The target is a nucleotidyltransferase domain-containing protein from Intrasporangiaceae.

Target sequence: MIERLSALRPRPSEAVAAKRAQVLAVLAEHRMSAPRVFGSAGRGTDGPGSDLDLLVDLADDGDLLDLIDGADALEELLGIPVDIVTSRSITADHEIARTAVPL

Starting minibinder: MSEEEEKFVKFLEMLLAAKEAGNEELMERALRYLKAIRNFTPREETEKYLERFRKSNPEEYKKLVENFRDELEEIGFYLPEQ

Modelled complex:
């Protein structure tokens, strides 16, 4: 029995692992570095409908468009929704900063 | 008012206008940009933007809370009572 098309979509953790070098290149093009995964993919509980949640460092000269355009580029690359949070937007004590795992 | 704060206010106004027009695509776009501002900007700064919006635009703030509290809190904003 052929599975439904939605069941063929990779989990975010699998998609990132398959395209890690390309993910890093897209982030660098948009002045972002040091990606860390949080949320369901960071916990290892992600499924085909999950988002990819990334915590990144944004360069001093990076702007809001880098965040928006970078997330769009990663979504196109990976075929899944991508959320990007910058380290400057949260405190070091924040749950995201404390629990995120390196990509 | 800084350029970033001006954009924040414009997206809040866009969100309210989209609700009035029944334009779901525009609502989603406004929410996407507000989420990006939340994820780009230190939390204390966006809290200040929201407080100034509340003081300067009390009727709009009331509509924002009434129509979008859940969406805005999900993306990370704190919306104190009106």
């Amino acid at each position: 029995m052929i599975e439904r098309l939605s069941a063929l979509r990779p989990r975010p953790s699998e998609a990132v692992a398959a395209k890690r070098a390309q993910v890093l290149a897209v982030l660098a093009e948009h002045r972002m570095s040091a990606p860390r995964v949080f949320g369901s993919a960071g916990r290892g509980t992600d499924g085909p409908g999950s988002d990819l949640d990334l915590l990144v460092d944004l360069a001093d000269d990076g702007d809001l468009l880098d965040l928006i355009d970078g997330a769009d580029a990663l979504e196109e690359l990976l075929g899944i929704p991508v959320d990007i949070v910058t380290s400057r937007s949260i405190t070091a004590d924040h749950e995201i900063a404390r629990t995120a795992v390196p990509l | 008012m800084s350029e970033e704060e001006e954009k924040f206010v414009k997206f809040l106004e866009m969100l309210l206008a989209a609700k009035e027009a029944g334009n779901e695509e525009l609502m989603e776009r406004a929410l996407r940009y507000l989420k990006a501002i939340r994820n780009f900007t230190p939390r204390e700064e966006t809290e200040k933007y929201l407080e100034r919006f509340r003081k300067s635009n009390p009727e709009e703030y009331k509509k924002l809370v009434e129509n979008f509290r859940d969406e805005l809190e999900e993306i990370g904003f704190y919306l104190p009572e009106q």

All structures and binding effects here are computed, not measured, so they may be mistaken.

The mutant with Arg38 to Lys, Asn39 to Leu and Phe40 to Leu is predicted to lose much of its affinity. In the parent sequence, these neighbors on binder helix 2 hydrogen-bond to the target's Thr86, Arg88 and Ser89, with Phe40 resting against target Leu58, Asp63 and Leu64. The mutant cannot be placed reliably, so the blame can't be assigned.

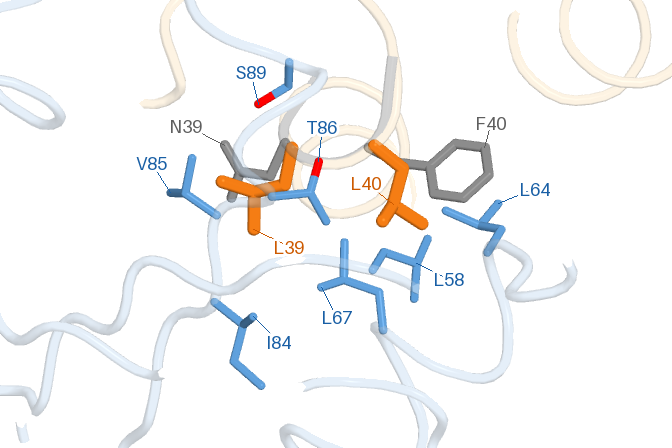
Phe40 to Leu and Asn39 to Leu overlaid on the parent's pose near target Leu64 and Thr86, with old side chains gray, new ones orange and target residues blue. Here and below, any dashes link polar atoms that lie close in one sampled model; only those that persist from model to model count as bonds in the text.

The binder with Lys35 to Arg and Asn39 to Gln should bind far less avidly than the parent sequence. Lys35 forms a salt bridge with target Asp83, while Asn39 sits against target Val85 and pairs backbones with Thr86. No dependable complex emerges. Both swaps keep the chemistry but add length, so fit may be the problem.

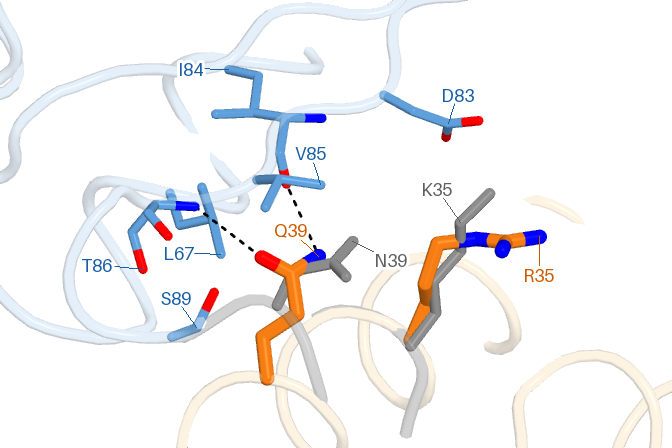
Asn39 to Gln and Lys35 to Arg near target Asp83, Val85 and Thr86.

Judged against the parent sequence, Ile37 to Ala confers diminished predicted binding. Ile37 covers target Leu64, which alanine hardly reaches. Binder Arg38 also loses its hydrogen bond to target Ser89. New contacts from binder Lys35, Ala36 and Arg43 apparently don't make up for the missing hydrophobic bulk.

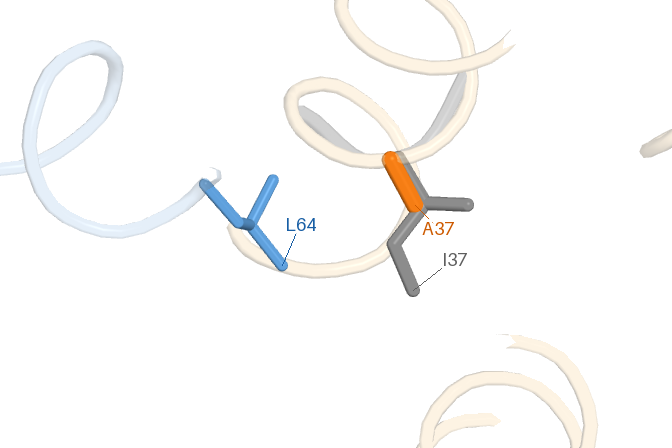
Ile37 to Ala beside target Leu64.

With Tyr33 to Glu, Arg38 to His and Arg43 to Ser, predicted binding goes down sharply. Tyr33 lies against target Ile68, Arg38 bonds to target Ser89, and Arg43 only grazes the target. A charge beside Ile68 is plausibly costly, but the mutant's position is too uncertain to tell.

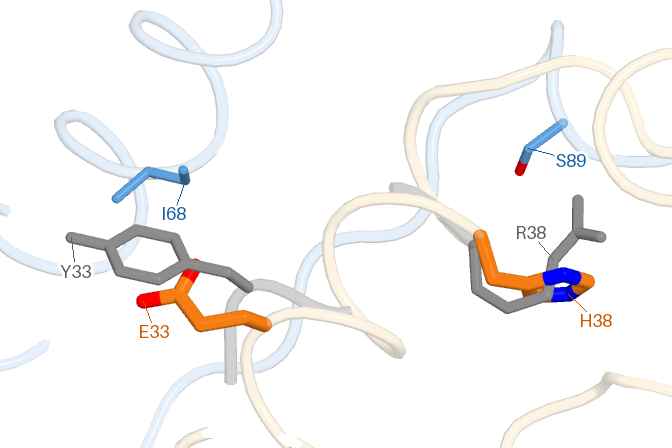
Tyr33 to Glu and Arg38 to His with target Ile68 and Ser89.

The mutant with Phe40 to Trp and Pro42 to Tyr suffers a large loss of predicted affinity. Phe40 fits against target Leu58 and Leu64, and loop residue Pro42 skims target Arg88 and Ser89. No clear binding mode survives. Tryptophan could be too big, or the loop may need proline's rigidity.

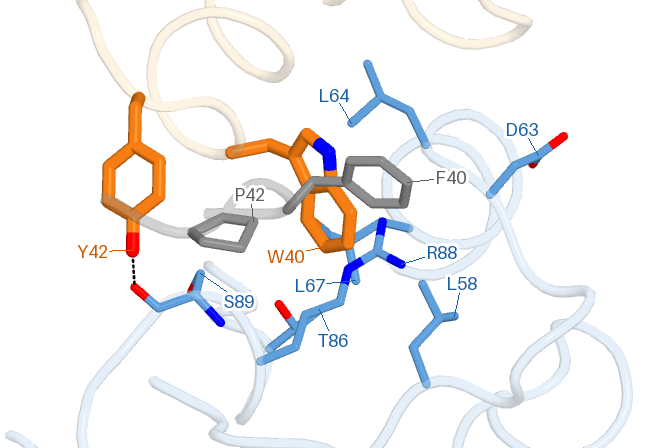
Phe40 to Trp and Pro42 to Tyr near target Leu58, Leu64 and Arg88.

The binder with Arg43 to Leu should bind more avidly than the parent sequence. Arg43, on helix 3, brushes target Ser89, Ile90 and His94, and leucine brushes only Ser89. The contacts don't explain the gain, though leucine may stabilize the binder's own fold. This mutant becomes the parent sequence.

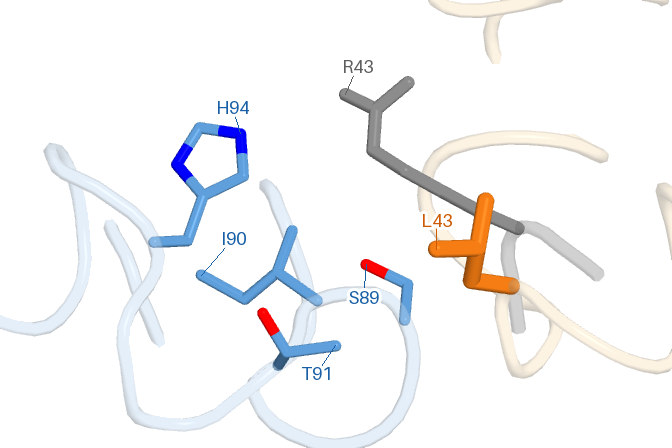
Arg43 to Leu near target Ser89, Ile90 and His94.

Together, Phe40 to Met, Thr41 to Tyr and Glu74 to Arg weaken predicted binding. Met40 gives up the ring's packing against target Arg88, but reaches target Leu67 and adds a backbone hydrogen bond to Thr86. Binder position 41 stays peripheral and 74 has no lasting contact, so the interface offers no clear culprit.

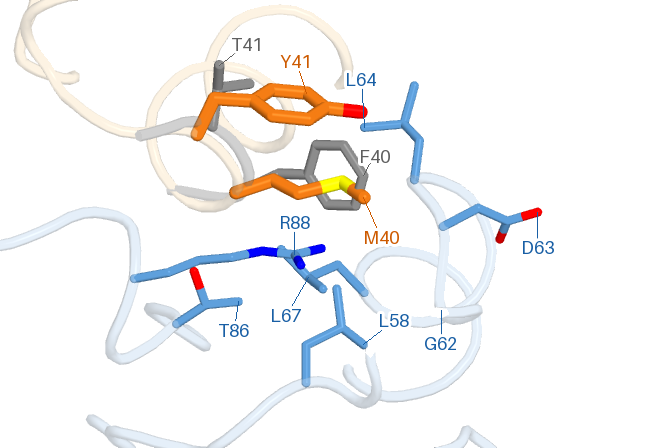
Phe40 to Met and Thr41 to Tyr near target Leu64, Leu67 and Arg88.

With Lys35 to Arg and Asn39 to Ala, predicted binding falls steeply. The parent's links to target Asp83, Val85 and Thr86 give way to an uncertain arrangement. Shortening residue 39 fares as badly as lengthening it, but both mutants carry Arg35, which could be responsible.

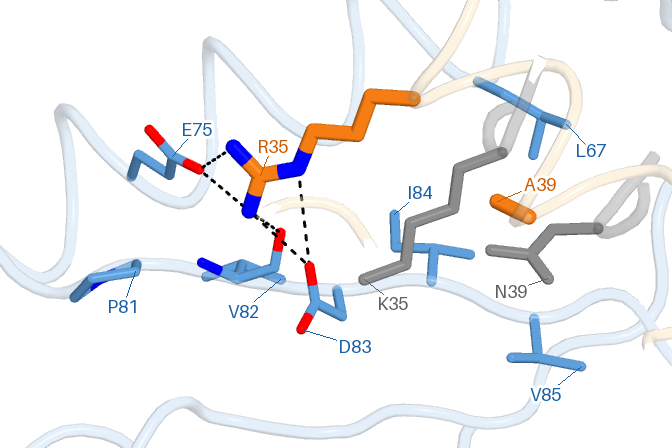
Asn39 to Ala and Lys35 to Arg near target Asp83 and Val85.

The mutant with Lys35 to Met and Ala36 to Leu is predicted to lose a great deal of affinity. Methionine cannot form the salt bridge to target Asp83, and leucine adds bulk where Ala36 already meets target Ile68. Either might explain why no convincing complex forms.

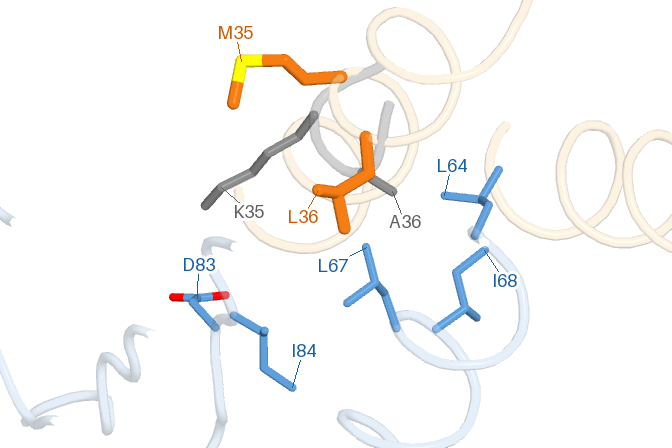
Ala36 to Leu and Lys35 to Met near target Ile68 and Asp83.

The binder with Ala36 to Val alone should bind less avidly than the parent sequence. Valine keeps target Ile68 and adds Leu64, while binder Phe40 picks up target Leu67. More contact isn't always better: valine's branched side chain suits helices poorly and may crowd this spot.

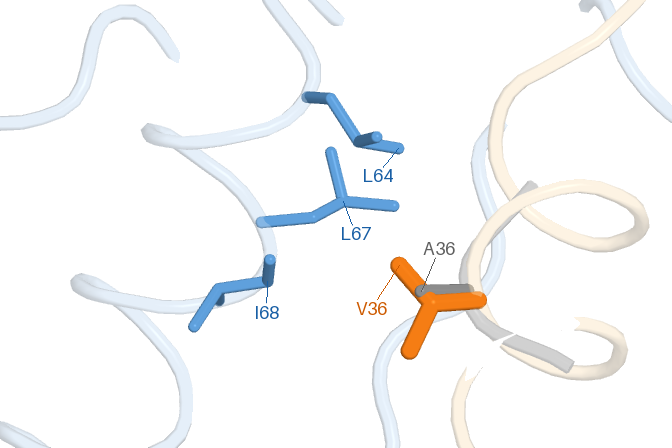
Ala36 to Val among target Leu64, Leu67 and Ile68.

Judged against the parent sequence, Ser56 to Glu confers essentially no change in predicted binding. Neither residue engages the target from this spot on helix 3, which probably explains the indifference. Ser56 stays.

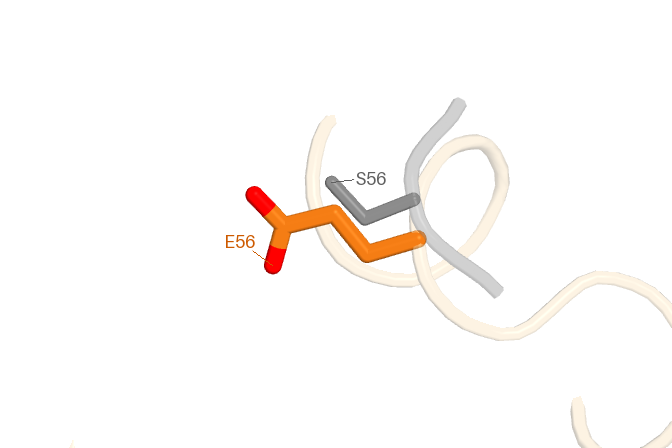
Ser56 to Glu, with no target residue close enough to draw.

With Ala36 to Phe and Asn39 to Asp, predicted binding drops a long way. The mutant has no trustworthy placement. A ring may not fit where alanine meets target Ile68, and aspartate brings a charge beside target Val85 while losing asparagine's side-chain hydrogen-bond donor.

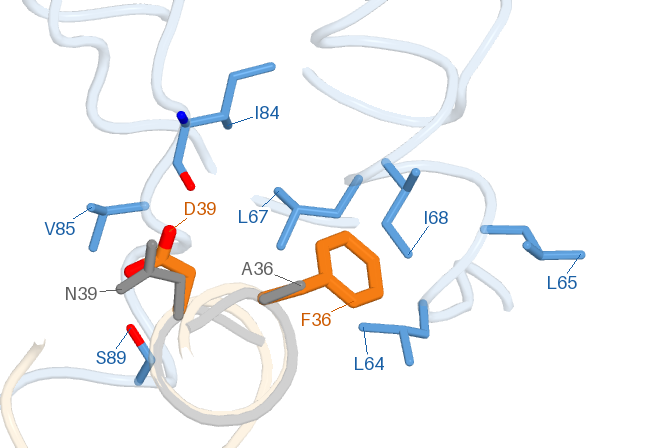
Ala36 to Phe and Asn39 to Asp overlaid on the parent's pose near target Ile68 and Val85.

The mutant with Tyr33 to Phe and Phe40 to Met gains predicted affinity. Tyr33 has no stable contact in the current parent, whereas Phe33, without the hydroxyl, settles onto target Leu64 and Ile68. Met40 again trades packing on target Arg88 for Leu67. Binder Arg32 adds packing and a hydrogen bond at target Ile68, and binder Ala36 reaches target Leu64. Better coverage of this hydrophobic helix face probably helps, though neither mutation is tested alone. Both are carried forward.

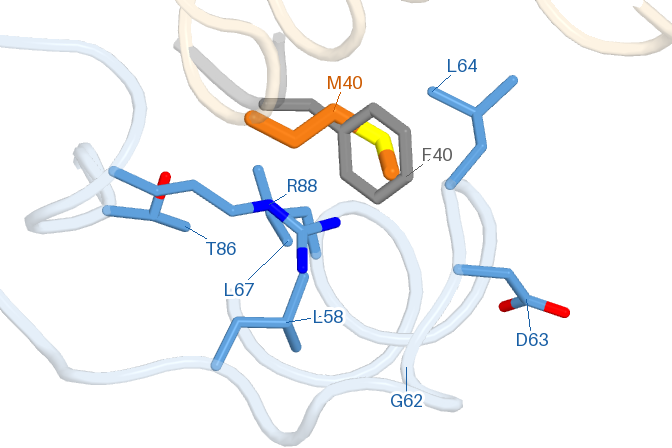
Phe40 to Met among target Leu58, Leu64 and Leu67.

The binder with Arg32 to Phe and Phe33 to Leu should bind about as avidly as the parent sequence. Phe32 still leans on target Ile68 but loses the hydrogen bond there and the salt bridge to target Asp72, and Leu33 scarcely reaches Ile68. Binder Ala36 and Met40 each shed a contact, while Pro42 gains target Arg88. The contacts don't explain why so little changes, and neither mutation is kept.

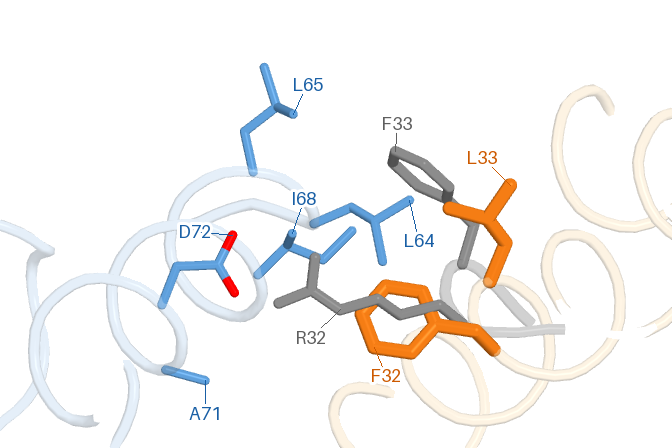
Arg32 to Phe and Phe33 to Leu near target Leu64, Ile68 and Asp72.

Combining Ile37 to Leu, Tyr49 to Trp and Lys62 to Arg confers improved predicted binding. Leu37 covers target Leu64 as isoleucine did, binder positions 49 and 62 stay out of the interface, and binder Arg32 loses its hydrogen bond to target Ile68. A subtler fit or a steadier fold could be responsible, but the contacts don't show it. All three join the parent sequence.

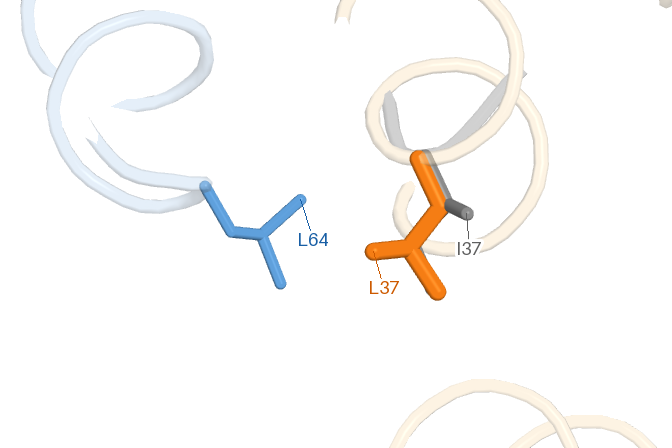
Ile37 to Leu beside target Leu64.

With Lys35 to Asn, Ala36 to Gly and Arg38 to Gln, predicted binding goes down heavily. The mutant finds no definite position. It removes the charge facing target Asp83, the methyl against target Leu67 and Ile68, and the arginine bonding to target Ser89. Glycine may also loosen the helix.

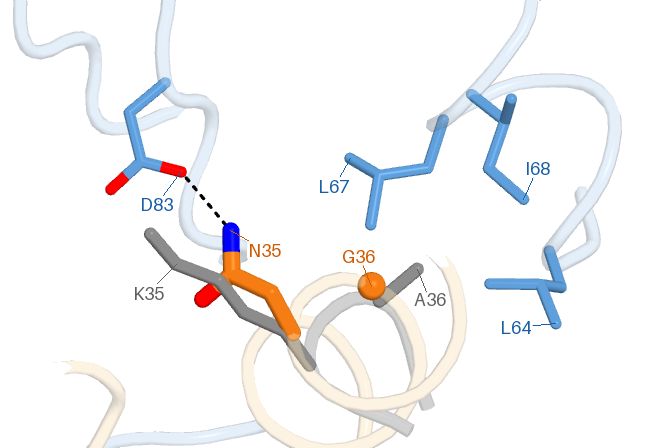
Ala36 to Gly and Lys35 to Asn near target Leu67, Ile68 and Asp83.

The mutant with Ala36 to Leu and Arg38 to Glu is predicted to lose affinity badly. Its arrangement is unresolved, but leucine may again crowd target Leu67 and Ile68, and glutamate's side chain cannot donate a hydrogen bond to the backbone of target Ser89.

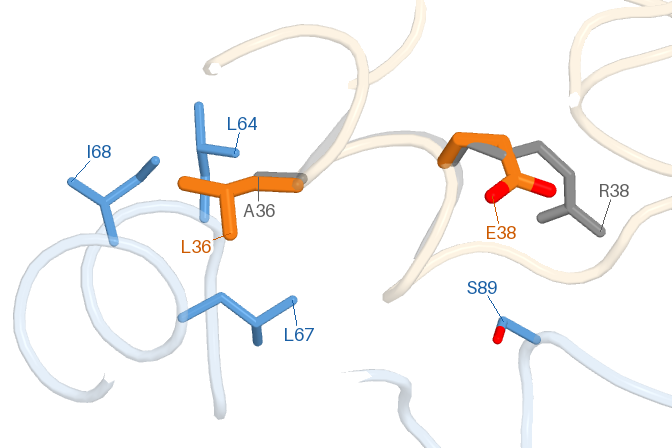
Ala36 to Leu and Arg38 to Glu overlaid on the parent's pose near target Ile68 and Ser89.

The binder with Arg38 to His alone should bind less avidly than the parent sequence. Histidine only grazes target Ser89, and the hydrogen bond disappears. Binder Arg32 and Leu37 also slip off target Ile68 and Leu64, respectively, suggesting that arginine's long reach helps seat the whole helix.

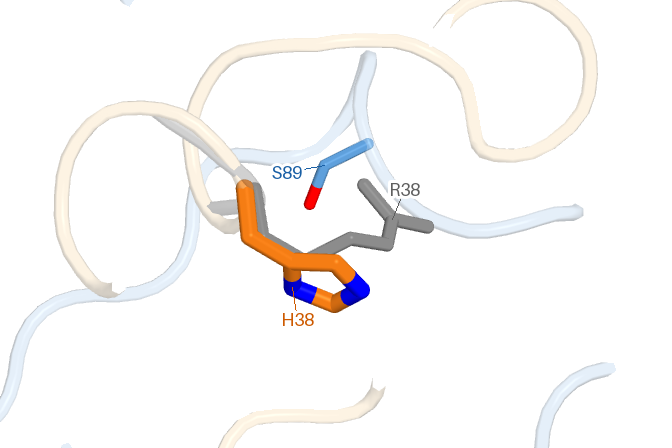
Arg38 to His beside target Ser89.

Judged against the parent sequence, Met40 to Gly confers greatly diminished predicted binding. The backbone hydrogen bond to target Arg88 survives, but packing against target Leu58, Asp63, Leu64 and Leu67 vanishes, and binder Ala36 loses target Leu67 too. That points to the side chain as a major anchor.

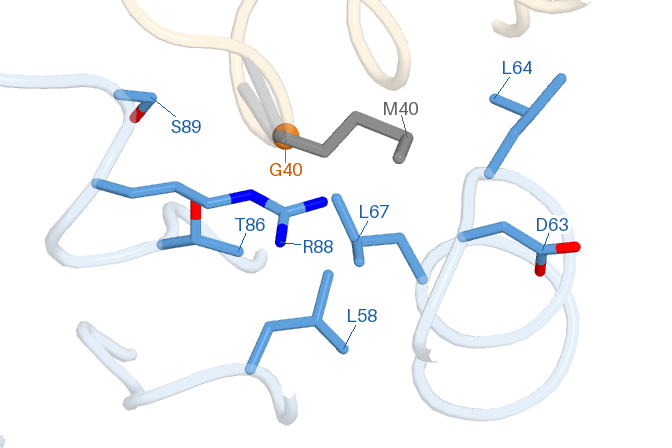
Met40 to Gly near target Leu58, Leu64, Leu67 and Arg88.

The best design carries Tyr33 to Phe, Ile37 to Leu, Phe40 to Met, Arg43 to Leu, Tyr49 to Trp and Lys62 to Arg. It has a confidently modelled interface and is predicted to bind far better than the start.

Final sequence: MSEEEEKFVKFLEMLLAAKEAGNEELMERALRFLKALRNMTPLEETEKWLERFRKSNPEEYRKLVENFRDELEEIGFYLPEQ

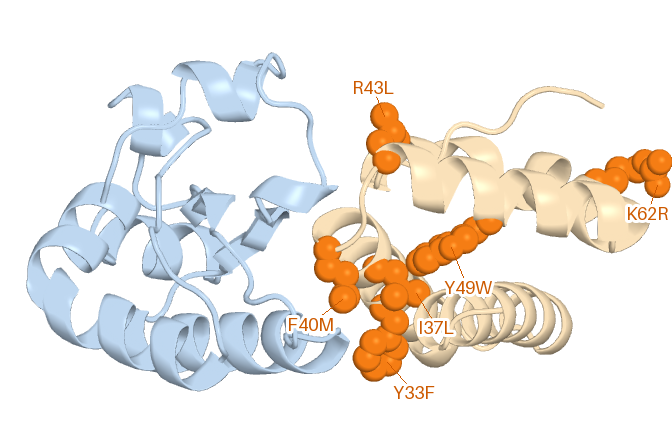
The final complex, with the target pale blue, the binder pale orange and mutated side chains as orange spheres.

The predictions favor a binder helix that covers the target's Leu58, Leu64, Leu67 and Ile68 with well-sized hydrophobic side chains: Phe33, a small Ala36, Leu or Ile at 37, and Met or Phe at 40, helped by Phe11 from helix 1. Alongside these, they favor Arg38 bonding to target Ser89, Lys35 pairing with target Asp83, and Asn39 bonding along target Ile84 to Thr86, although positions 35 and 39 are never changed alone. Binder Arg32's salt bridge to target Asp72 looks more negotiable, and Leu beats Arg at binder position 43. The predictions argue against enlarging Ala36, stripping the side chains at 37 or 40, and shortening Arg38.